Q: Which surface of the target does this minibinder cover? The target is a pentapeptide repeat-containing protein from Bacillales, possibly just one domain of it.

Target sequence: MSSKTLIEAPKLPKTLADITQPAYQLQPEDEIGAGIISDCALDNQRADNVSFHKIVFRNVTFADTTLTDAELIDVRFERCDLSNAVLQDAIIHRAAFYDCKMLGIDFTGATLRNVGFYDCIADYATFRFANAKQTMFRECSLYRADFYNAAVQKMYFSRSRIDRAQLTGVKLEGVDLSDCEFDALGAALADLQGCVISREQAFVFAKQFGLVIKE

Starting binder: GGFMTSEELSKHFLTPLAGFYLKRAKRKGEPQAVIELFENQLKNVDSMTEEEADEQIEKAIEVAHR

The predicted pose of the binder on its target:
Amino acid sequence: MSSKTLIEAPKLPKTLADITQPAYQLQPEDEIGAGIISDCALDNQRADNVSFHKIVFRNVTFADTTLTDAELIDVRFERCDLSNAVLQDAIIHRAAFYDCKMLGIDFTGATLRNVGFYDCIADYATFRFANAKQTMFRECSLYRADFYNAAVQKMYFSRSRIDRAQLTGVKLEGVDLSDCEFDALGAALADLQGCVISREQAFVFAKQFGLVIKE
Amino acid sequence: GGFMTSEELSKHFLTPLAGFYLKRAKRKGEPQAVIELFENQLKNVDSMTEEEADEQIEKAIEVAHR
Repeated sequence: MSSKTLIEAPKLPKTLADITQPAYQLQPEDEIGAGIISDCALDNQRADNVSFHKIVFRNVTFADTTLTDAELIDVRFERCDLSNAVLQDAIIHRAAFYDCKMLGIDFTGATLRNVGFYDCIADYATFRFANAKQTMFRECSLYRADFYNAAVQKMYFSRSRIDRAQLTGVKLEGVDLSDCEFDALGAALADLQGCVISREQAFVFAKQFGLVIKE
Repeated sequence: GGFMTSEELSKHFLTPLAGFYLKRAKRKGEPQAVIELFENQLKNVDSMTEEEADEQIEKAIEVAHR
């Protein structure tokens, strides 16, 4: 399949008003949208069931912020820092992350559809038990990212580092890793059935599964 | 691990989405018709096709943000 759009982009109005005083104290069940939130900190927030709809976040931090059961629909993050943010059990549909720092971000149990990550650093991110369809990682680092038992379909990687990512329990049939960089992956042989790799990557798996490569 | 079809994955998104909106609608005291919409999505998700589930996903979002 060529020339088809792989990921549906956020559906954002052509014009969005600045939200000049975003709530620095998010409350449970807050509903925020539509608008642009920029150049501020949403750090140390703890609020369940917050909804963001038709929002652009630009240069925003979320340090130590927990947004369990959040809804993110038609949302764009540009140059944000979501390191160690908690988005457990979030519902995410049509979202894009551009040039974001997401070290250790927690998507445990989240449901993701049409989500793109572009030029992001997501080392140690966790997607354990997530359900993901139509997700893209382009130009990303996912060093030691944890996908344990994630259910995935139409997961795409382009020019991304996934070294030592944990993929145990992920059915990788049809997933193309040939454009990725890794020295090892956490994956059982059964999980790799039908996974697409490069010829060069074959040596990584041979070595990982106990073969001694002479030379 | 078992194989999961595209249809199954669409249902896996509609289920948590409709559940989220149902809980929200009840908390906010929305009209019974709105509550029933999400309840019916949850009740009927297993009998839907992928196309039907995708349509219901967009309907749920439209209603929740009307």

A: It covers a face of neighbouring strands and their adjoining loops, where isoleucines and histidines lie among charged and polar residues. The 66-residue binder meets it with helices 1 and 3 and an N-terminal loop. All structures and outcomes here are computed predictions, with no experiments behind them.

Q: Call the best design so far the template. How does p.His12Gln, in helix 1, compare with it?

A: It ranks far better and becomes the template. His12 only grazes target Thr111 and Asn131, whereas glutamine rests against target Lys133 and hydrogen-bonds to target Gln153. The backbone of binder Met4 also gains a bond to Gln153. A flexible amide probably reaches this polar patch more easily than a ring does.

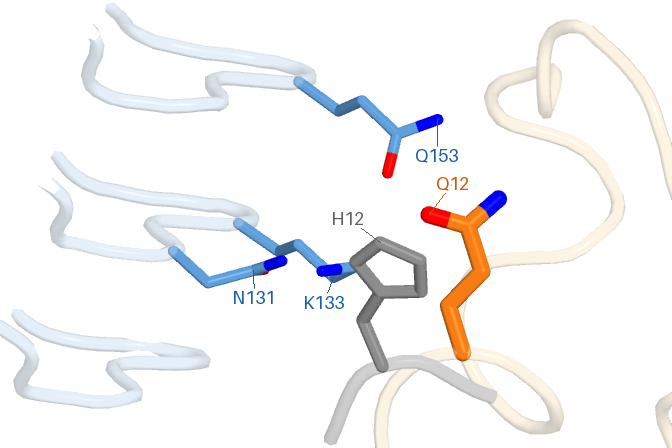
The p.His12Gln edit, with the old side chain gray, the new one orange, and target Asn131, Lys133 and Gln153 blue. Here and below, any dashes link polar atoms that lie close in one sampled model; the text goes by what most predictions agree on, which may be fewer bonds.

Q: What about p.Leu17Trp, further along that helix?

A: The modelled interface deteriorates, so leucine stays. Leu17 touches target Ile91, while tryptophan also reaches target Ile73, Ile92, His93 and Thr111. However, the binder shifts, losing hydrogen bonds from its Met4 backbone to target Gln153 and from its Ser10 to target Arg113. The bulky ring seems to fit only at the expense of other contacts.

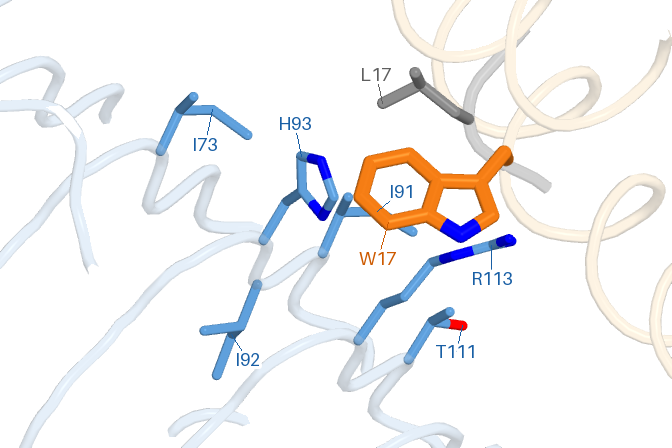
The p.Leu17Trp edit beside target Ile73, Ile91, Ile92, His93, Thr111 and Arg113.

Q: And p.His65Tyr, in helix 3?

A: This variant ranks better and is carried forward. Both side chains lie against target His53 and hydrogen-bond to target Glu71, but tyrosine also packs against that glutamate. Its longer aromatic side chain plausibly covers more surface while still supplying a hydrogen-bond donor.

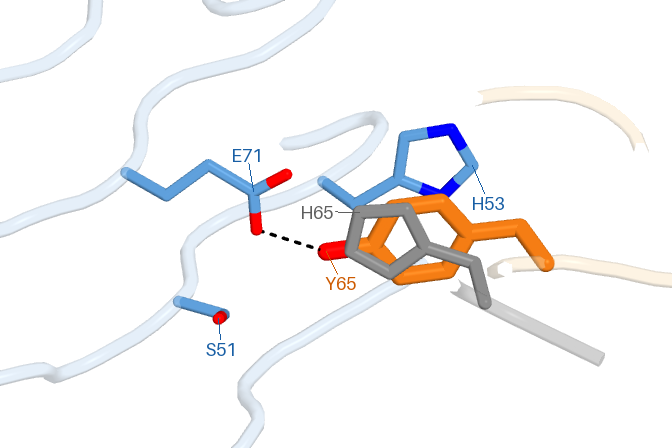
The p.His65Tyr edit with target Ser51, His53 and Glu71.

Q: What does p.Phe3His do in the N-terminal loop?

A: The ranking hardly moves, and the template keeps phenylalanine. Either ring leans on target Lys171, which suggests that this contact tolerates a more polar partner.

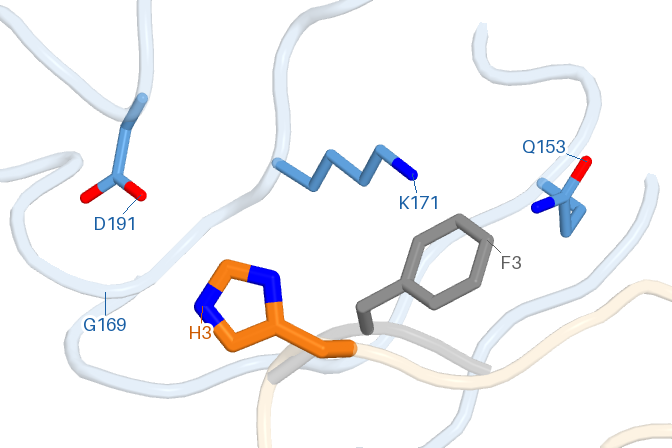
The p.Phe3His edit near target Gln153, Gly169, Lys171 and Asp191.

Q: How does p.Asp54Gln, in helix 3, fare?

A: It ranks far worse and is dropped. Asp54 forms a salt bridge with target Arg113; with glutamine, the binder cannot be placed reliably at all. There are no new contacts to interpret, but a carboxylate held close to the backbone may be important here.

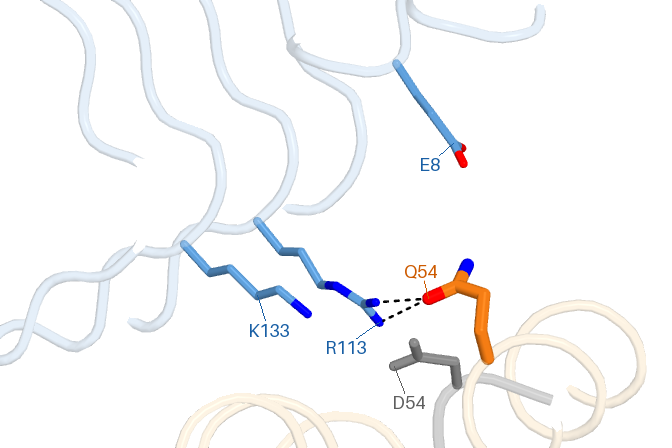
The p.Asp54Gln edit with target Glu8, Arg113 and Lys133.

Q: And p.Asp54Phe at the same position?

A: The modelled interface deteriorates sharply, so aspartate remains. Phenylalanine lies against target Arg113 but cannot form the salt bridge, and binder Ser10 loses its hydrogen bond to that arginine. Aromatic packing appears to be a poor substitute for aspartate's particular pairing.

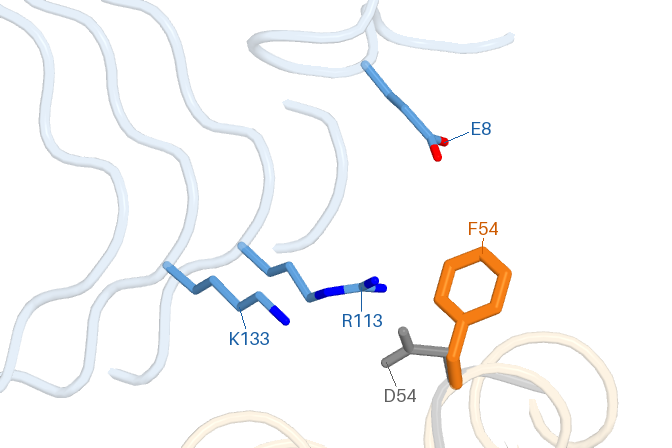
The p.Asp54Phe edit beside target Glu8, Arg113 and Lys133.

Q: What happens with p.Ser6His, early in helix 1?

A: It ranks worse and is not kept. In the template, Ser6 hydrogen-bonds to target Lys133. Histidine instead touches target Gln153 and bonds to it through the backbone. Helix 3 gains salt bridges, but the binder's loop loses contacts with target Ala151, Gln153 and Gly169, perhaps because the larger side chain unseats it.

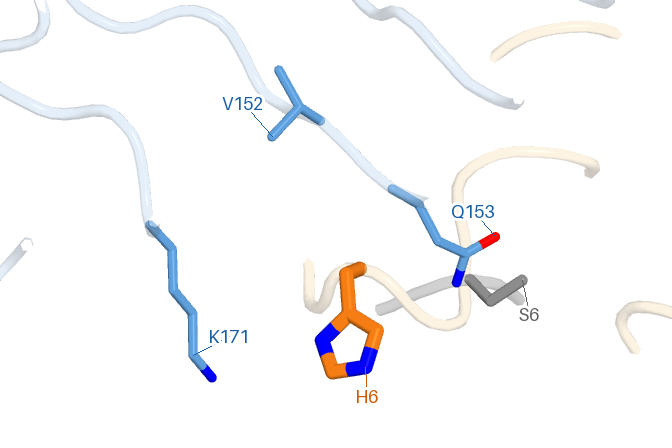
The p.Ser6His edit with target Val152, Gln153 and Lys171, the old binder overlaid on the new pose.

Q: What about p.Ser6Glu?

A: That variant ranks far worse, leaving serine in place. The bond to target Lys133 goes, and glutamate merely brushes target Gln153. Although binder Ile61 gains contact with target His93, the same loop contacts disappear. Both replacements suggest that a small residue here helps the loop settle.

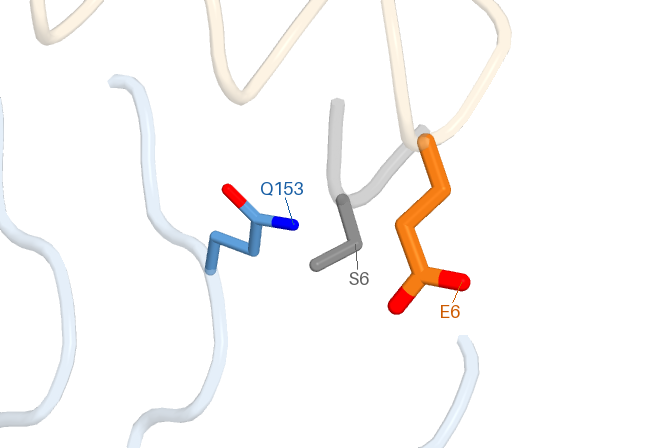
The p.Ser6Glu edit with target Gln153, the old binder overlaid on the new pose.

Q: How does p.Lys28His, at the other end of helix 1, compare?

A: It ranks about level, and lysine stays. A salt bridge with target Glu31 becomes a hydrogen bond, and binder Gly2 loses its backbone bond to target Gly169. Either polar partner seems adequate for Glu31 from this position.

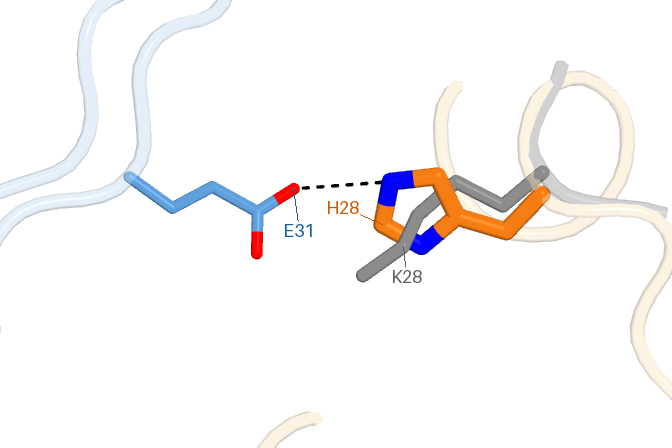
The p.Lys28His edit beside target Glu31.

Q: And p.Arg24Val, a turn earlier?

A: The modelled interface deteriorates greatly, and the edit is discarded. Arg24 lies against target Glu31, forms a salt bridge with it and hydrogen-bonds to target Ser51. Valine makes no consistent contact with the target, presumably lacking both the reach and the charge.

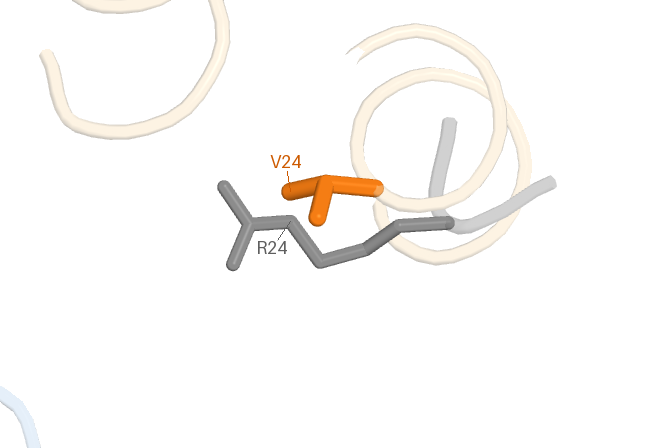
The p.Arg24Val edit, with the old binder overlaid on the new pose and no target residues drawn.

Q: Back in helix 3, what does p.Asp54Glu do?

A: It ranks far worse, so the template is unchanged. Aspartate pairs with target Arg113, yet glutamate, with the same charge and one more methylene, yields no trustworthy placement of the binder. Charge alone therefore seems insufficient; side-chain length and geometry probably matter too.

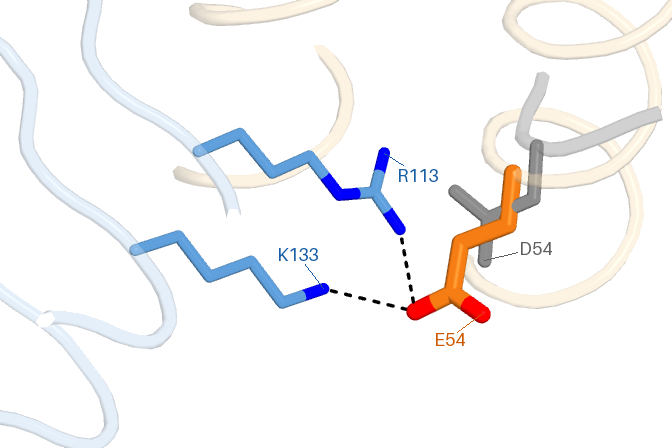
The p.Asp54Glu edit with target Arg113 and Lys133.

Q: What about p.Ile61Thr, also in helix 3?

A: This one ranks worse, and isoleucine is retained. Ile61 sits against target Ile73, whereas threonine scarcely reaches that residue or target His53. A smaller, more polar side chain likely covers this hydrophobic spot less well.

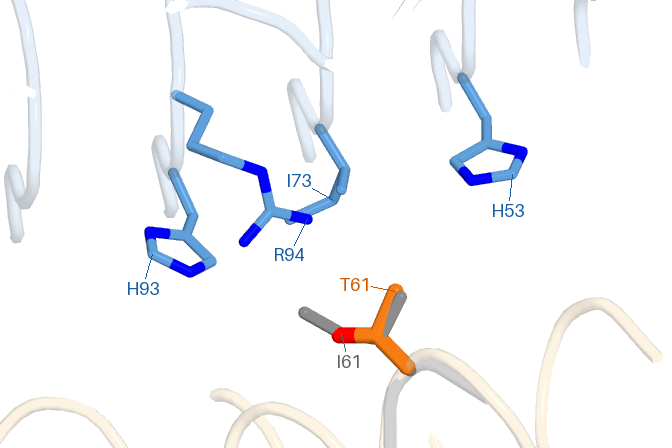
The p.Ile61Thr edit near target His53, Ile73, His93 and Arg94.

Q: How does p.Phe13Asp, in helix 1, fare?

A: It ranks far worse and is set aside. Phe13 nestles among target Ile91, Ile92, His93, Thr111 and Arg113, while the aspartate variant has no dependable predicted arrangement. The edit probably removes central packing and puts a charge where burial is costly.

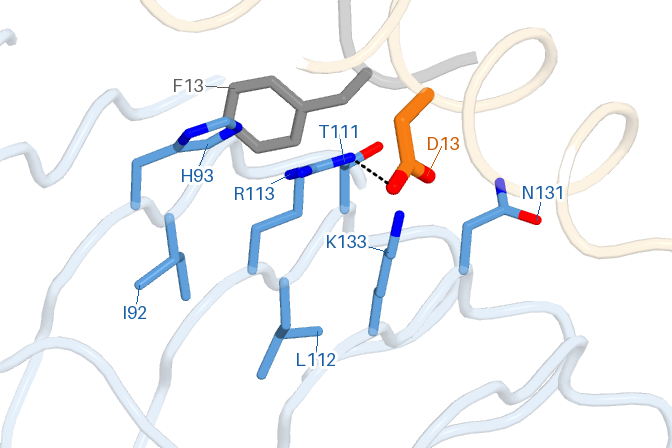
The p.Phe13Asp edit with target Ile92, His93, Thr111, Leu112, Arg113, Asn131 and Lys133.

Q: And p.Pro16Lys, a turn further on?

A: The modelled interface improves, making this variant the template. Both residues contact target Ile91. Elsewhere, binder Gln12 gains a hydrogen bond to target Asn131 and binder Arg24 a salt bridge with target Glu71, while binder Leu17 eases off Ile91. Proline lacks the backbone hydrogen used in helical bonding, so replacing it may let the helix sit more favorably. Whether lysine itself matters is unclear.

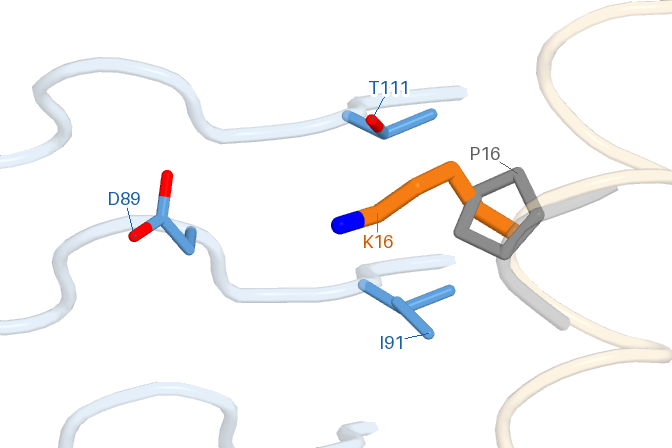
The p.Pro16Lys edit beside target Asp89, Ile91 and Thr111.

Q: What does the neighbouring edit p.Leu17Met do?

A: The ranking is essentially unchanged, so leucine stays. Leu17 now only skims target Glu71, Ile73 and Ile91, and methionine likewise skims the isoleucines. Binder Ile57 loses contact with target Arg113. Similarly sized hydrophobic residues appear interchangeable here.

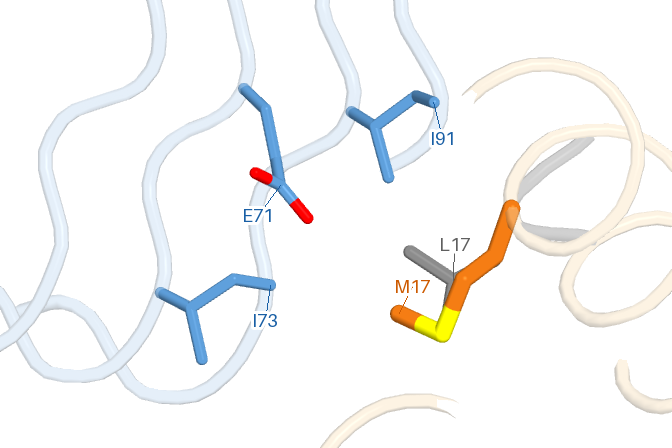
The p.Leu17Met edit with target Glu71, Ile73 and Ile91.

Q: What about p.Gly2Ser, in the loop?

A: It ranks about the same and is not adopted. Gly2 shares a backbone hydrogen bond with target Gly169, whereas serine makes only glancing contact with target Ala151. That bond alone seems dispensable.

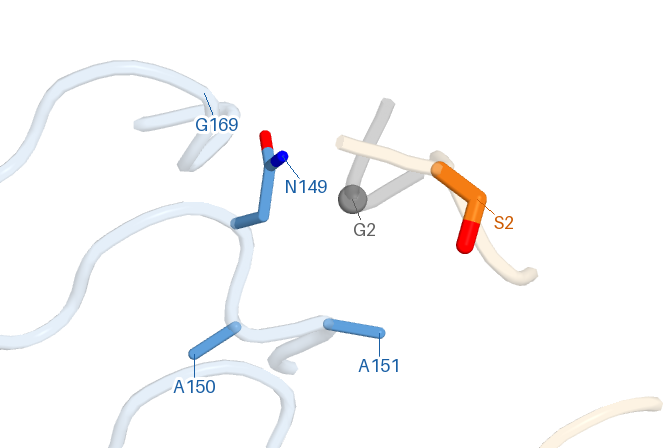
The p.Gly2Ser edit near target Asn149, Ala150, Ala151 and Gly169.

Q: Which design is best overall?

A: The one carrying p.His12Gln + p.Pro16Lys + p.His65Tyr. It ranks far better than the start, and its interface is predicted with confidence.

Its sequence: GGFMTSEELSKQFLTKLAGFYLKRAKRKGEPQAVIELFENQLKNVDSMTEEEADEQIEKAIEVAYR

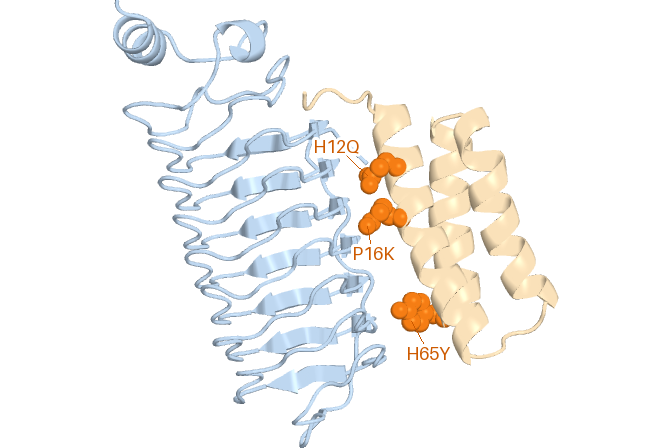
The whole final complex, with the target pale blue, the binder pale orange and the side chains changed from the start as orange spheres.

Q: What does this target want from a binder?

A: The predictions favor hydrophobic packing surrounded by well-placed polar groups. Binder Phe13 supplies an aromatic ring over target Ile91 and His93, and binder Ile61 a nonpolar partner for target Ile73. Around them, the preferred binder residues are a short acid, Asp54, for target Arg113; a long base, Arg24, for target Glu31 and Glu71; an amide, Gln12, for target Thr111 and Asn131; and a hydrogen-bonding aromatic, Tyr65, for target His53 and Glu71.

They also favor small Ser6 beside the binder's loop, and lysine over proline at binder position 16. Binder positions 2, 3 and 28 tolerate the replacements tried. The changes they disfavor are enlarging position 6, putting a bulky ring at 17, trading the hydrophobic residues at 13 or 61 for smaller polar ones, shortening Arg24 to a nonpolar residue, and replacing Asp54, even with another acid.